A lone glutamate sits among the prolines, leucines, phenylalanines and cysteines of a largely nonpolar site on the target, a 4Fe-4S ferredoxin-type domain-containing protein from a Euryarchaeota archaeon. The design directed against it is a helical minibinder of 77 residues.

Target sequence: MKSFYLLDRYVPRADDHIFIVDEDKCFGCGACIALCPVNVLDLHHRIAIVDEKNCTHCELCIPSCPVFALQIIPENSV

Starting binder: PSEEDRKAMADIATDYIKDMADAVILAKEVDPKAGYAKHEGIMKKMKAKAAGNPVLRDMVNQADGNAKKFFDRLINQ

Predicted structure:
């Protein structure tokens, strides 16, 4: 794995946003888990789950999801 | 899409997962437009691998649209 300088320099997490997994799209491939530099992603019954309070919102995993099940959205959005 | 279609899509995407992560890093640390251009090259390769399967082609085209929105947002920050 290459350096994680992105995490050290560029990630003030916005507290008014949350990282979500769209359970209808996710099929449990595990790609996001392998990429997460802070290890907050895991699989539970073939669906990605997130320890959201410890997610840095670095966005490294988002475009690597082949079905784009991962998003950071305003906490008050529906 | 069936489970078999989703596995086939994952197999196509797996070849490029690290390259796509590198495009995010390039966009955020160096130049958002360079990251956008890098992702376009990756999506072109994925489209070529999906060309013989209409279901995979549609899945890759949807991923392409979402990736474009993601990298466009980084350009416009």
């Amino acid at each position: 794995m290459k350096s994680f300088y992105l995490l050290d320099r560029y990630v003030p997490r916005a507290d008014d946003h949350i990282f979500i997994v769209d359970e209808d799209k996710c099929f449990g491939c595990g790609a996001c888990i392998a990429l997460c530099p802070v290890n907050v992603l895991d699989l539970h019954h073939r669906i990605a789950i997130v320890d959201e309070k410890n997610c840095t919102h670095c966005e490294l995993c988002i475009p690597s999801c082949p079905v784009f099940a991962l998003q950071i959205i305003p906490e008050n959005s529906v | 899409p069936s489970e078999e279609d989703r596995k086939a899509m994952a197999d196509i995407a797996t070849d490029y997962i690290k390259d796509m992560a590198d495009a995010v890093i390039l966009a955020k640390e160096v130049d958002p437009k360079a990251g956008y251009a890098k992702h376009e090259g990756i999506m072109k390769k994925m489209k070529a691998k999906a060309a013989g399967n209409p279901v995979l082609r549609d899945m890759v085209n949807q991923a392409d649209g979402n990736a474009k929105k993601f990298f466009d947002r980084l350009i416009n920050q």

All structures and outcomes here are computed predictions, not measurements, and real binding may differ. Each mutant is built on the best design so far, called the template, and mutations always refer to the binder.

## Mutant 1: A10S, R73Y

A10 in helix 1 rests against target F27, and R73 in helix 3 forms a salt bridge with the site's glutamate, E59. Versus the template, A10S with R73Y is predicted to bind far worse. The mutant cannot be placed reliably on the target. Losing the charge pair or adding a hydroxyl beside a nonpolar ring could each be responsible.

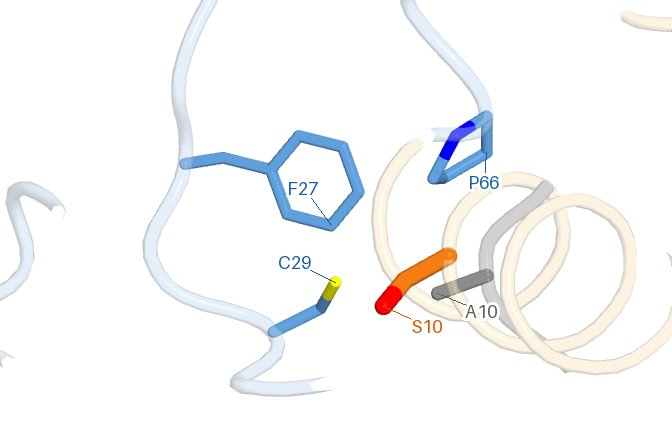
A10S is overlaid on the template's pose, with the old side chain gray, the new one orange and target F27, C29 and P66 blue. Dashes in these pictures mark polar contacts in a single prediction; the text counts only contacts that most of the models share.

## Mutant 2: E4D, K28L, Q62F

K28 in helix 1 lies against target E59 and pairs with its charge, while E4 (helix 1) and Q62 (helix 3) have no consistent target partner. In our computational screen, the three mutations are predicted to weaken binding sharply. No dependable complex emerges. Leucine cannot keep the salt bridge, making K28L the likeliest cause, although it is not tested alone.

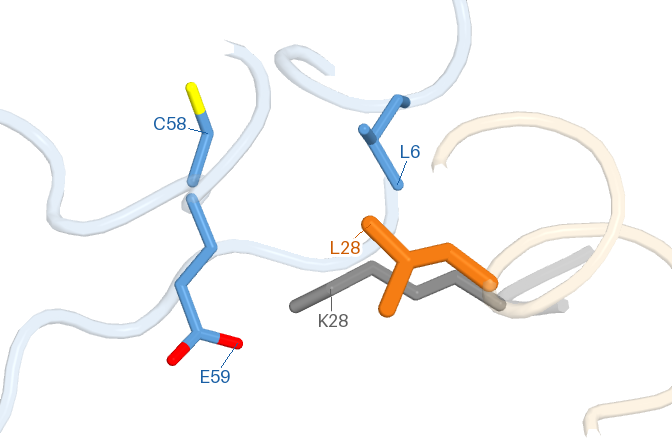
K28L is overlaid on the template's pose beside target L6, C58 and E59.

## Mutant 3: M9R, F70Y, R73D

M9 in helix 1 touches target P66. In helix 3, F70 sits against target E59, I62 and P63, and R73 pairs with E59. The predicted call on mutating all three is far worse binding. The binding mode becomes uncertain. Aspartate may repel E59, but the other two mutations also bring polar groups into nonpolar contacts.

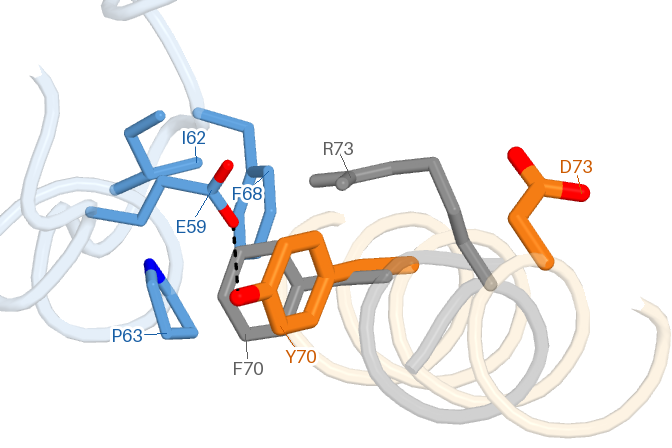
F70Y and R73D are shown with target E59, I62, P63 and F68.

## Mutant 4: R6L

R6, early in helix 1, leans on target F27. The model suggests that R6L leaves affinity for the target higher than before. The leucine keeps the F27 contact, and probably suits the aromatic ring better because it offers hydrocarbon surface without a charge. R6L enters the template.

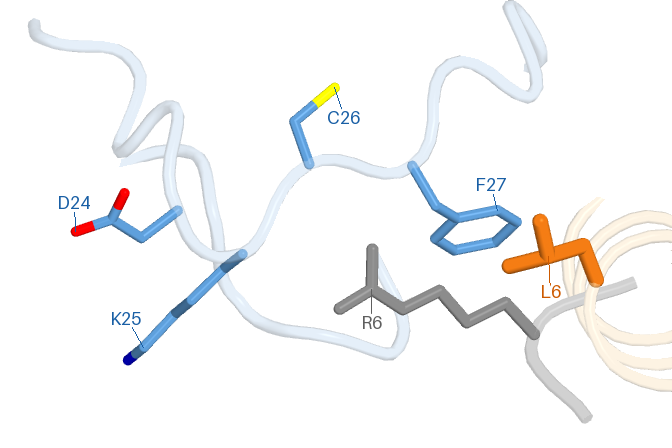
R6L is shown with target D24, K25, C26 and F27.

## Mutant 5: T14K, A21R

In helix 1, T14 has no stable contact, while A21 touches target L35 and hydrogen-bonds through its backbone to target S64. Per the predictions, T14K with A21R appears to boost binding. R21 reaches target L60 as well as L35, and K14 remains unengaged. The arginine's long aliphatic stem may cover the leucines better, though a contribution from K14 cannot be excluded. Both mutations are carried forward.

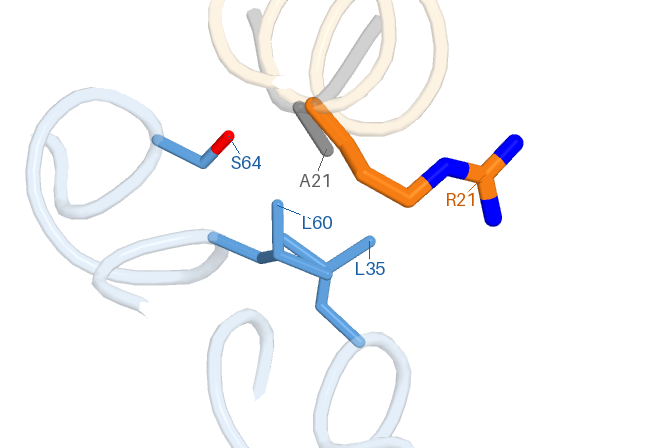
A21R is shown with target L35, L60 and S64.

## Mutant 6: F70Y

This mutation adds one hydroxyl to the helix 3 ring that contacts target E59, I62 and P63. Predicted binding with F70Y worsens greatly. The model finds no reliable arrangement of the two chains, perhaps because the hydroxyl lacks room or a hydrogen-bond partner. This mutation alone could account for the result of mutant 3.

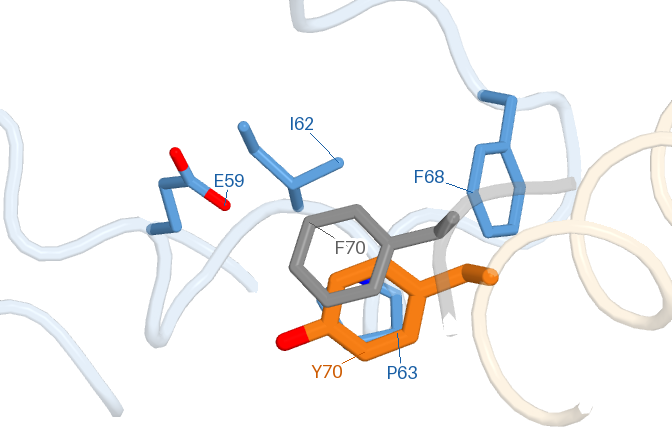
F70Y is shown with target E59, I62, P63 and F68.

## Mutant 7: E3N, A63V

E3 in helix 1 forms a salt bridge with target R46, and A63 in helix 3 touches target F68. Versus the template, the double mutant is expected to bind much worse. Its placement is unresolved. Either the lost charge pair or crowding by the branched valine could explain the drop.

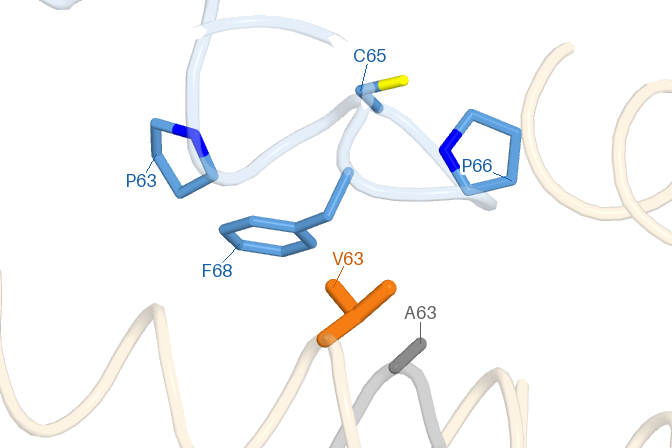
A63V is shown with target P63, C65, P66 and F68.

## Mutant 8: I17W, M20L, R21I

In the middle of helix 1, I17 contacts target A31, L35 and S64, M20 meets target P63, and R21 covers target L35 and L60. In our computational screen, these mutations are predicted to weaken binding severely. No trustworthy set of new contacts results. The bulky tryptophan is a plausible obstacle, but its effect is not separated from the others.

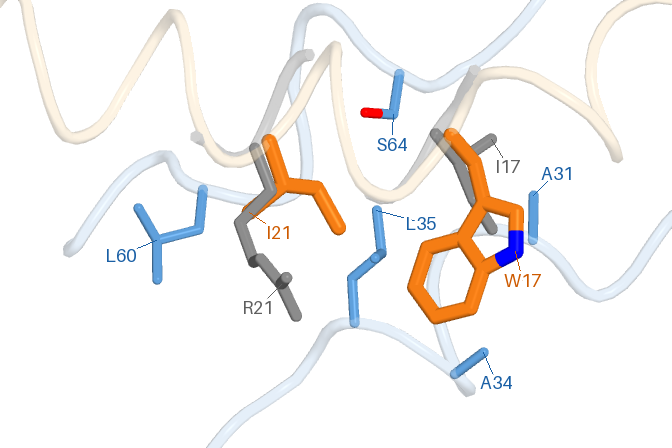
I17W and R21I are overlaid on the template's pose near target A31, L35, L60 and S64.

## Mutant 9: A10Q, A63F, F70Y

A10 and A63 face target F27 and F68, respectively, and F70 lies against target E59, I62 and P63. For enlarging all three, the computed call is far worse binding. The complex is poorly defined. Because F70Y is damaging by itself in the predictions, little can be inferred about the two alanine replacements.

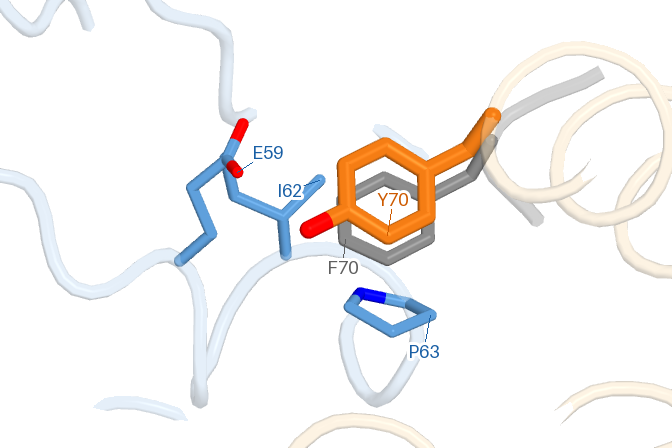
F70Y is overlaid on the template's pose beside target E59, I62 and P63.

## Mutant 10: E29K

E29, late in helix 1, touches target L6 and L7 and forms a salt bridge with target R9. The model suggests that E29K leaves affinity lower than before. K29 keeps only the L7 contact, while binder M20 parts from target P63 and binder K28 from target L6. A positive charge near R9 may repel this end of the helix and loosen neighbouring contacts.

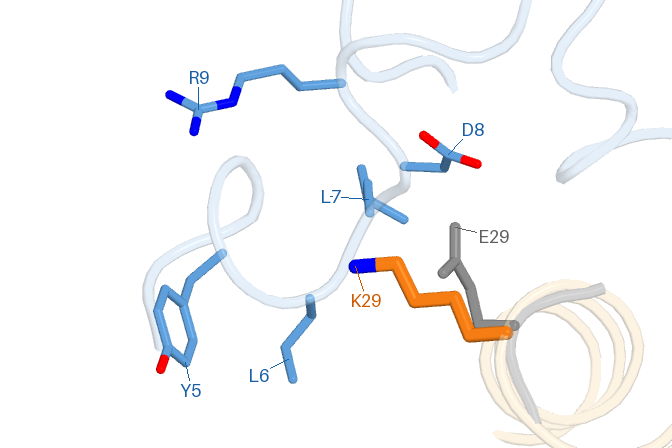
E29K is shown with target residues Y5 through R9.

## Mutant 11: M9L

M9 in helix 1 rests on the ring of target P66. Per the predictions, M9L appears to compromise binding heavily. The mutant has no well-supported position on the target. Both side chains are nonpolar, so shape probably matters, and branched leucine may not fit where flexible methionine does.

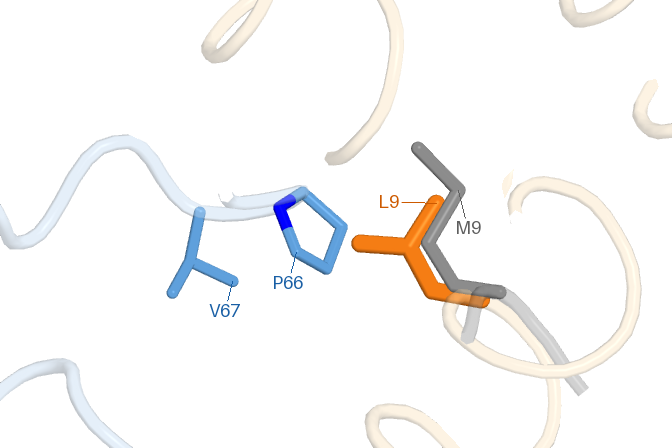
M9L is shown with target P66 and V67.

## Mutant 12: V24I

V24 in helix 1 sits against target L60 and P63. Modelled binding with V24I worsens markedly. No convincing complex forms. Isoleucine adds just one carbon, which suggests that this part of the interface has little spare room.

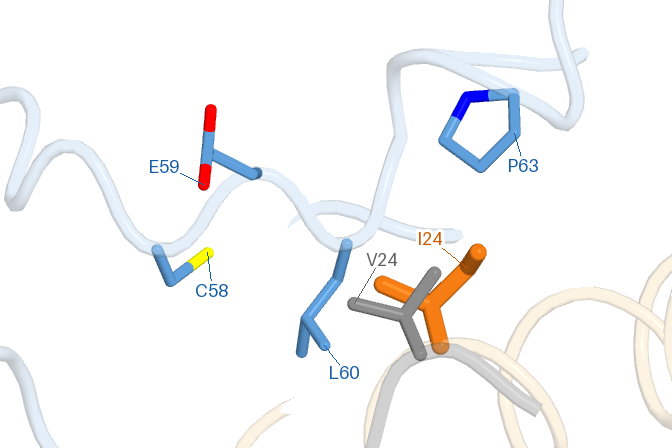
V24I is overlaid on the template's pose near target C58, E59, L60 and P63.

## Mutant 13: A63W

A63 in helix 3 presents its methyl group to target F68. Versus the template, A63W is predicted to bind far worse. The model cannot settle on a binding mode. Valine and phenylalanine here also occur in disfavored mutants, and this isolated change supports the inference that helix 3 needs a small residue to approach the target.

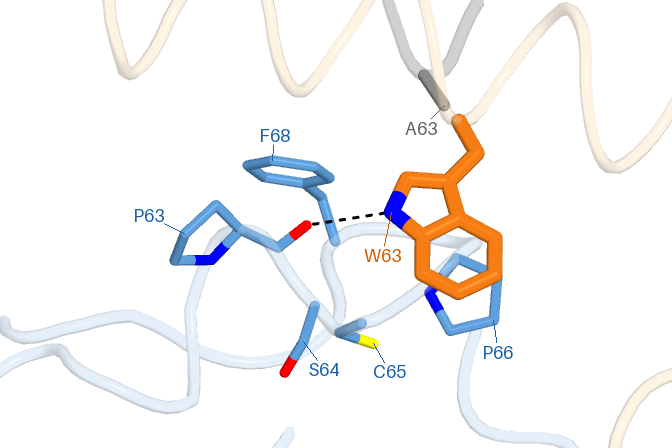
A63W is shown with target P63, S64, C65, P66 and F68.

## Mutant 14: I17A, R21I, N66D

I17 touches target A31, L35 and S64, with a backbone hydrogen bond to the serine. R21 covers target L35 and L60, and N66 in helix 3 meets target F68. In our computational screen, the combination is predicted to strengthen binding.

A17 touches only S64, I21 keeps both leucines and takes over the backbone hydrogen bond, and D66 stays on F68. Binder M9 moves from target P66 to F27, A13 gains target C29, and Y16 hydrogen-bonds to the backbone of target P63. Binder A10 and I25 lose target F27 and L60, respectively. A smaller residue at 17 and a nonpolar one at 21 may together let helix 1 reseat, though no single mutation can be credited. All three enter the template.

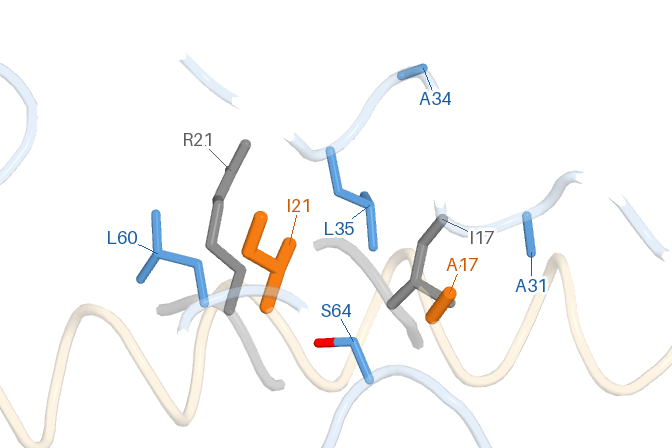
I17A and R21I are shown with target A31, A34, L35, L60 and S64.

## Mutant 15: I21R, D66N, K68S

Two reversions accompany a mutation at K68, a helix 3 residue without a regular target contact. I21 engages target L35, L60 and S64, and D66 touches target F68. The predicted call is far worse binding.

R21 keeps the leucines but lacks the S64 hydrogen bond, N66 retains F68, and S68 stays free. Binder A13 loses target C29, and Y16 loses target P63 and S64. In exchange, binder M9 regains target P66, A17 reaches target L35, and K14 bonds to the backbone of target C29. Helix 1 seems to slip partly back. Since arginine is part of the predicted gain in mutant 5, any cost here may depend on alanine at 17, and the helix 3 mutations may also contribute.

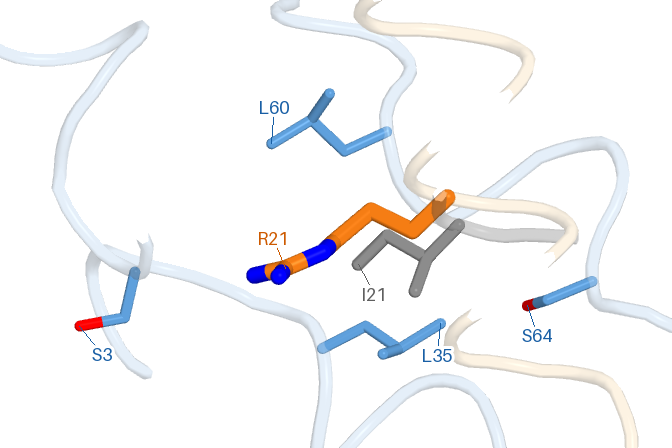
I21R is shown with target S3, L35, L60 and S64.

## Mutant 16: E29V

In this template, E29 contacts target L6 and L7 and hydrogen-bonds to the L7 backbone. Predicted binding with E29V holds at about the same level, and the template is retained. V29 makes no lasting contact, so the glutamate's interactions seem dispensable. The penalty for E29K may therefore reflect the added positive charge, although the templates differ.

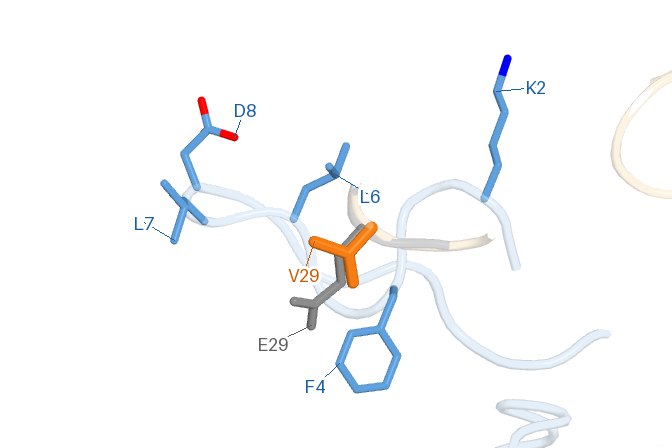
E29V is shown with target K2, F4, L6, L7 and D8.

## Final design and target preferences

The best design is mutant 14, which is predicted to bind far better than the starting binder and differs from it by R6L, T14K, I17A, A21I and N66D.

Final binder: PSEEDLKAMADIAKDYAKDMIDAVILAKEVDPKAGYAKHEGIMKKMKAKAAGNPVLRDMVNQADGDAKKFFDRLINQ

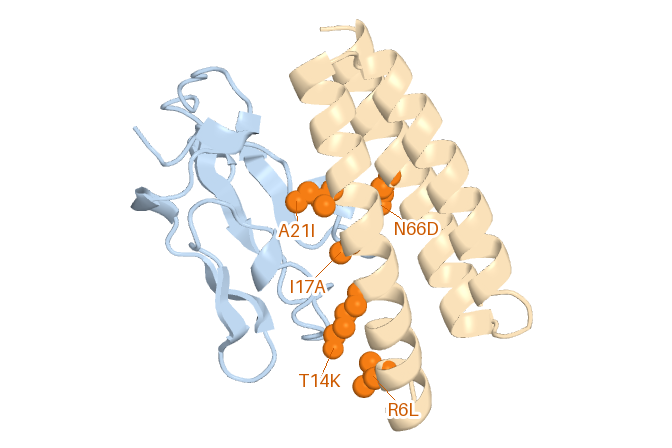
The final complex is shown with the target pale blue, the binder pale orange and the side chains that differ from the start as orange spheres.

The predictions favor a closely fitted, mostly nonpolar face on helices 1 and 3. Binder L6 and M9 cover target F27, while A10 and A13 lie against target C29. Binder Y16, M20, V24 and F70 gather around target P63. Alanine at 17, isoleucine at 21 against target L35 and L60, and aspartate at 66 beside target F68 are favored as a set. Positive side chains at 28 and 73 pair with target E59 and appear worth keeping, though neither is mutated alone.

Position 29 tolerates valine, but lysine is disfavored. Above all, the predictions favor preserving the shape of the nonpolar contacts, which means avoiding leucine in place of M9, an extra carbon on V24, a bulky replacement for A63 and a hydroxyl on F70.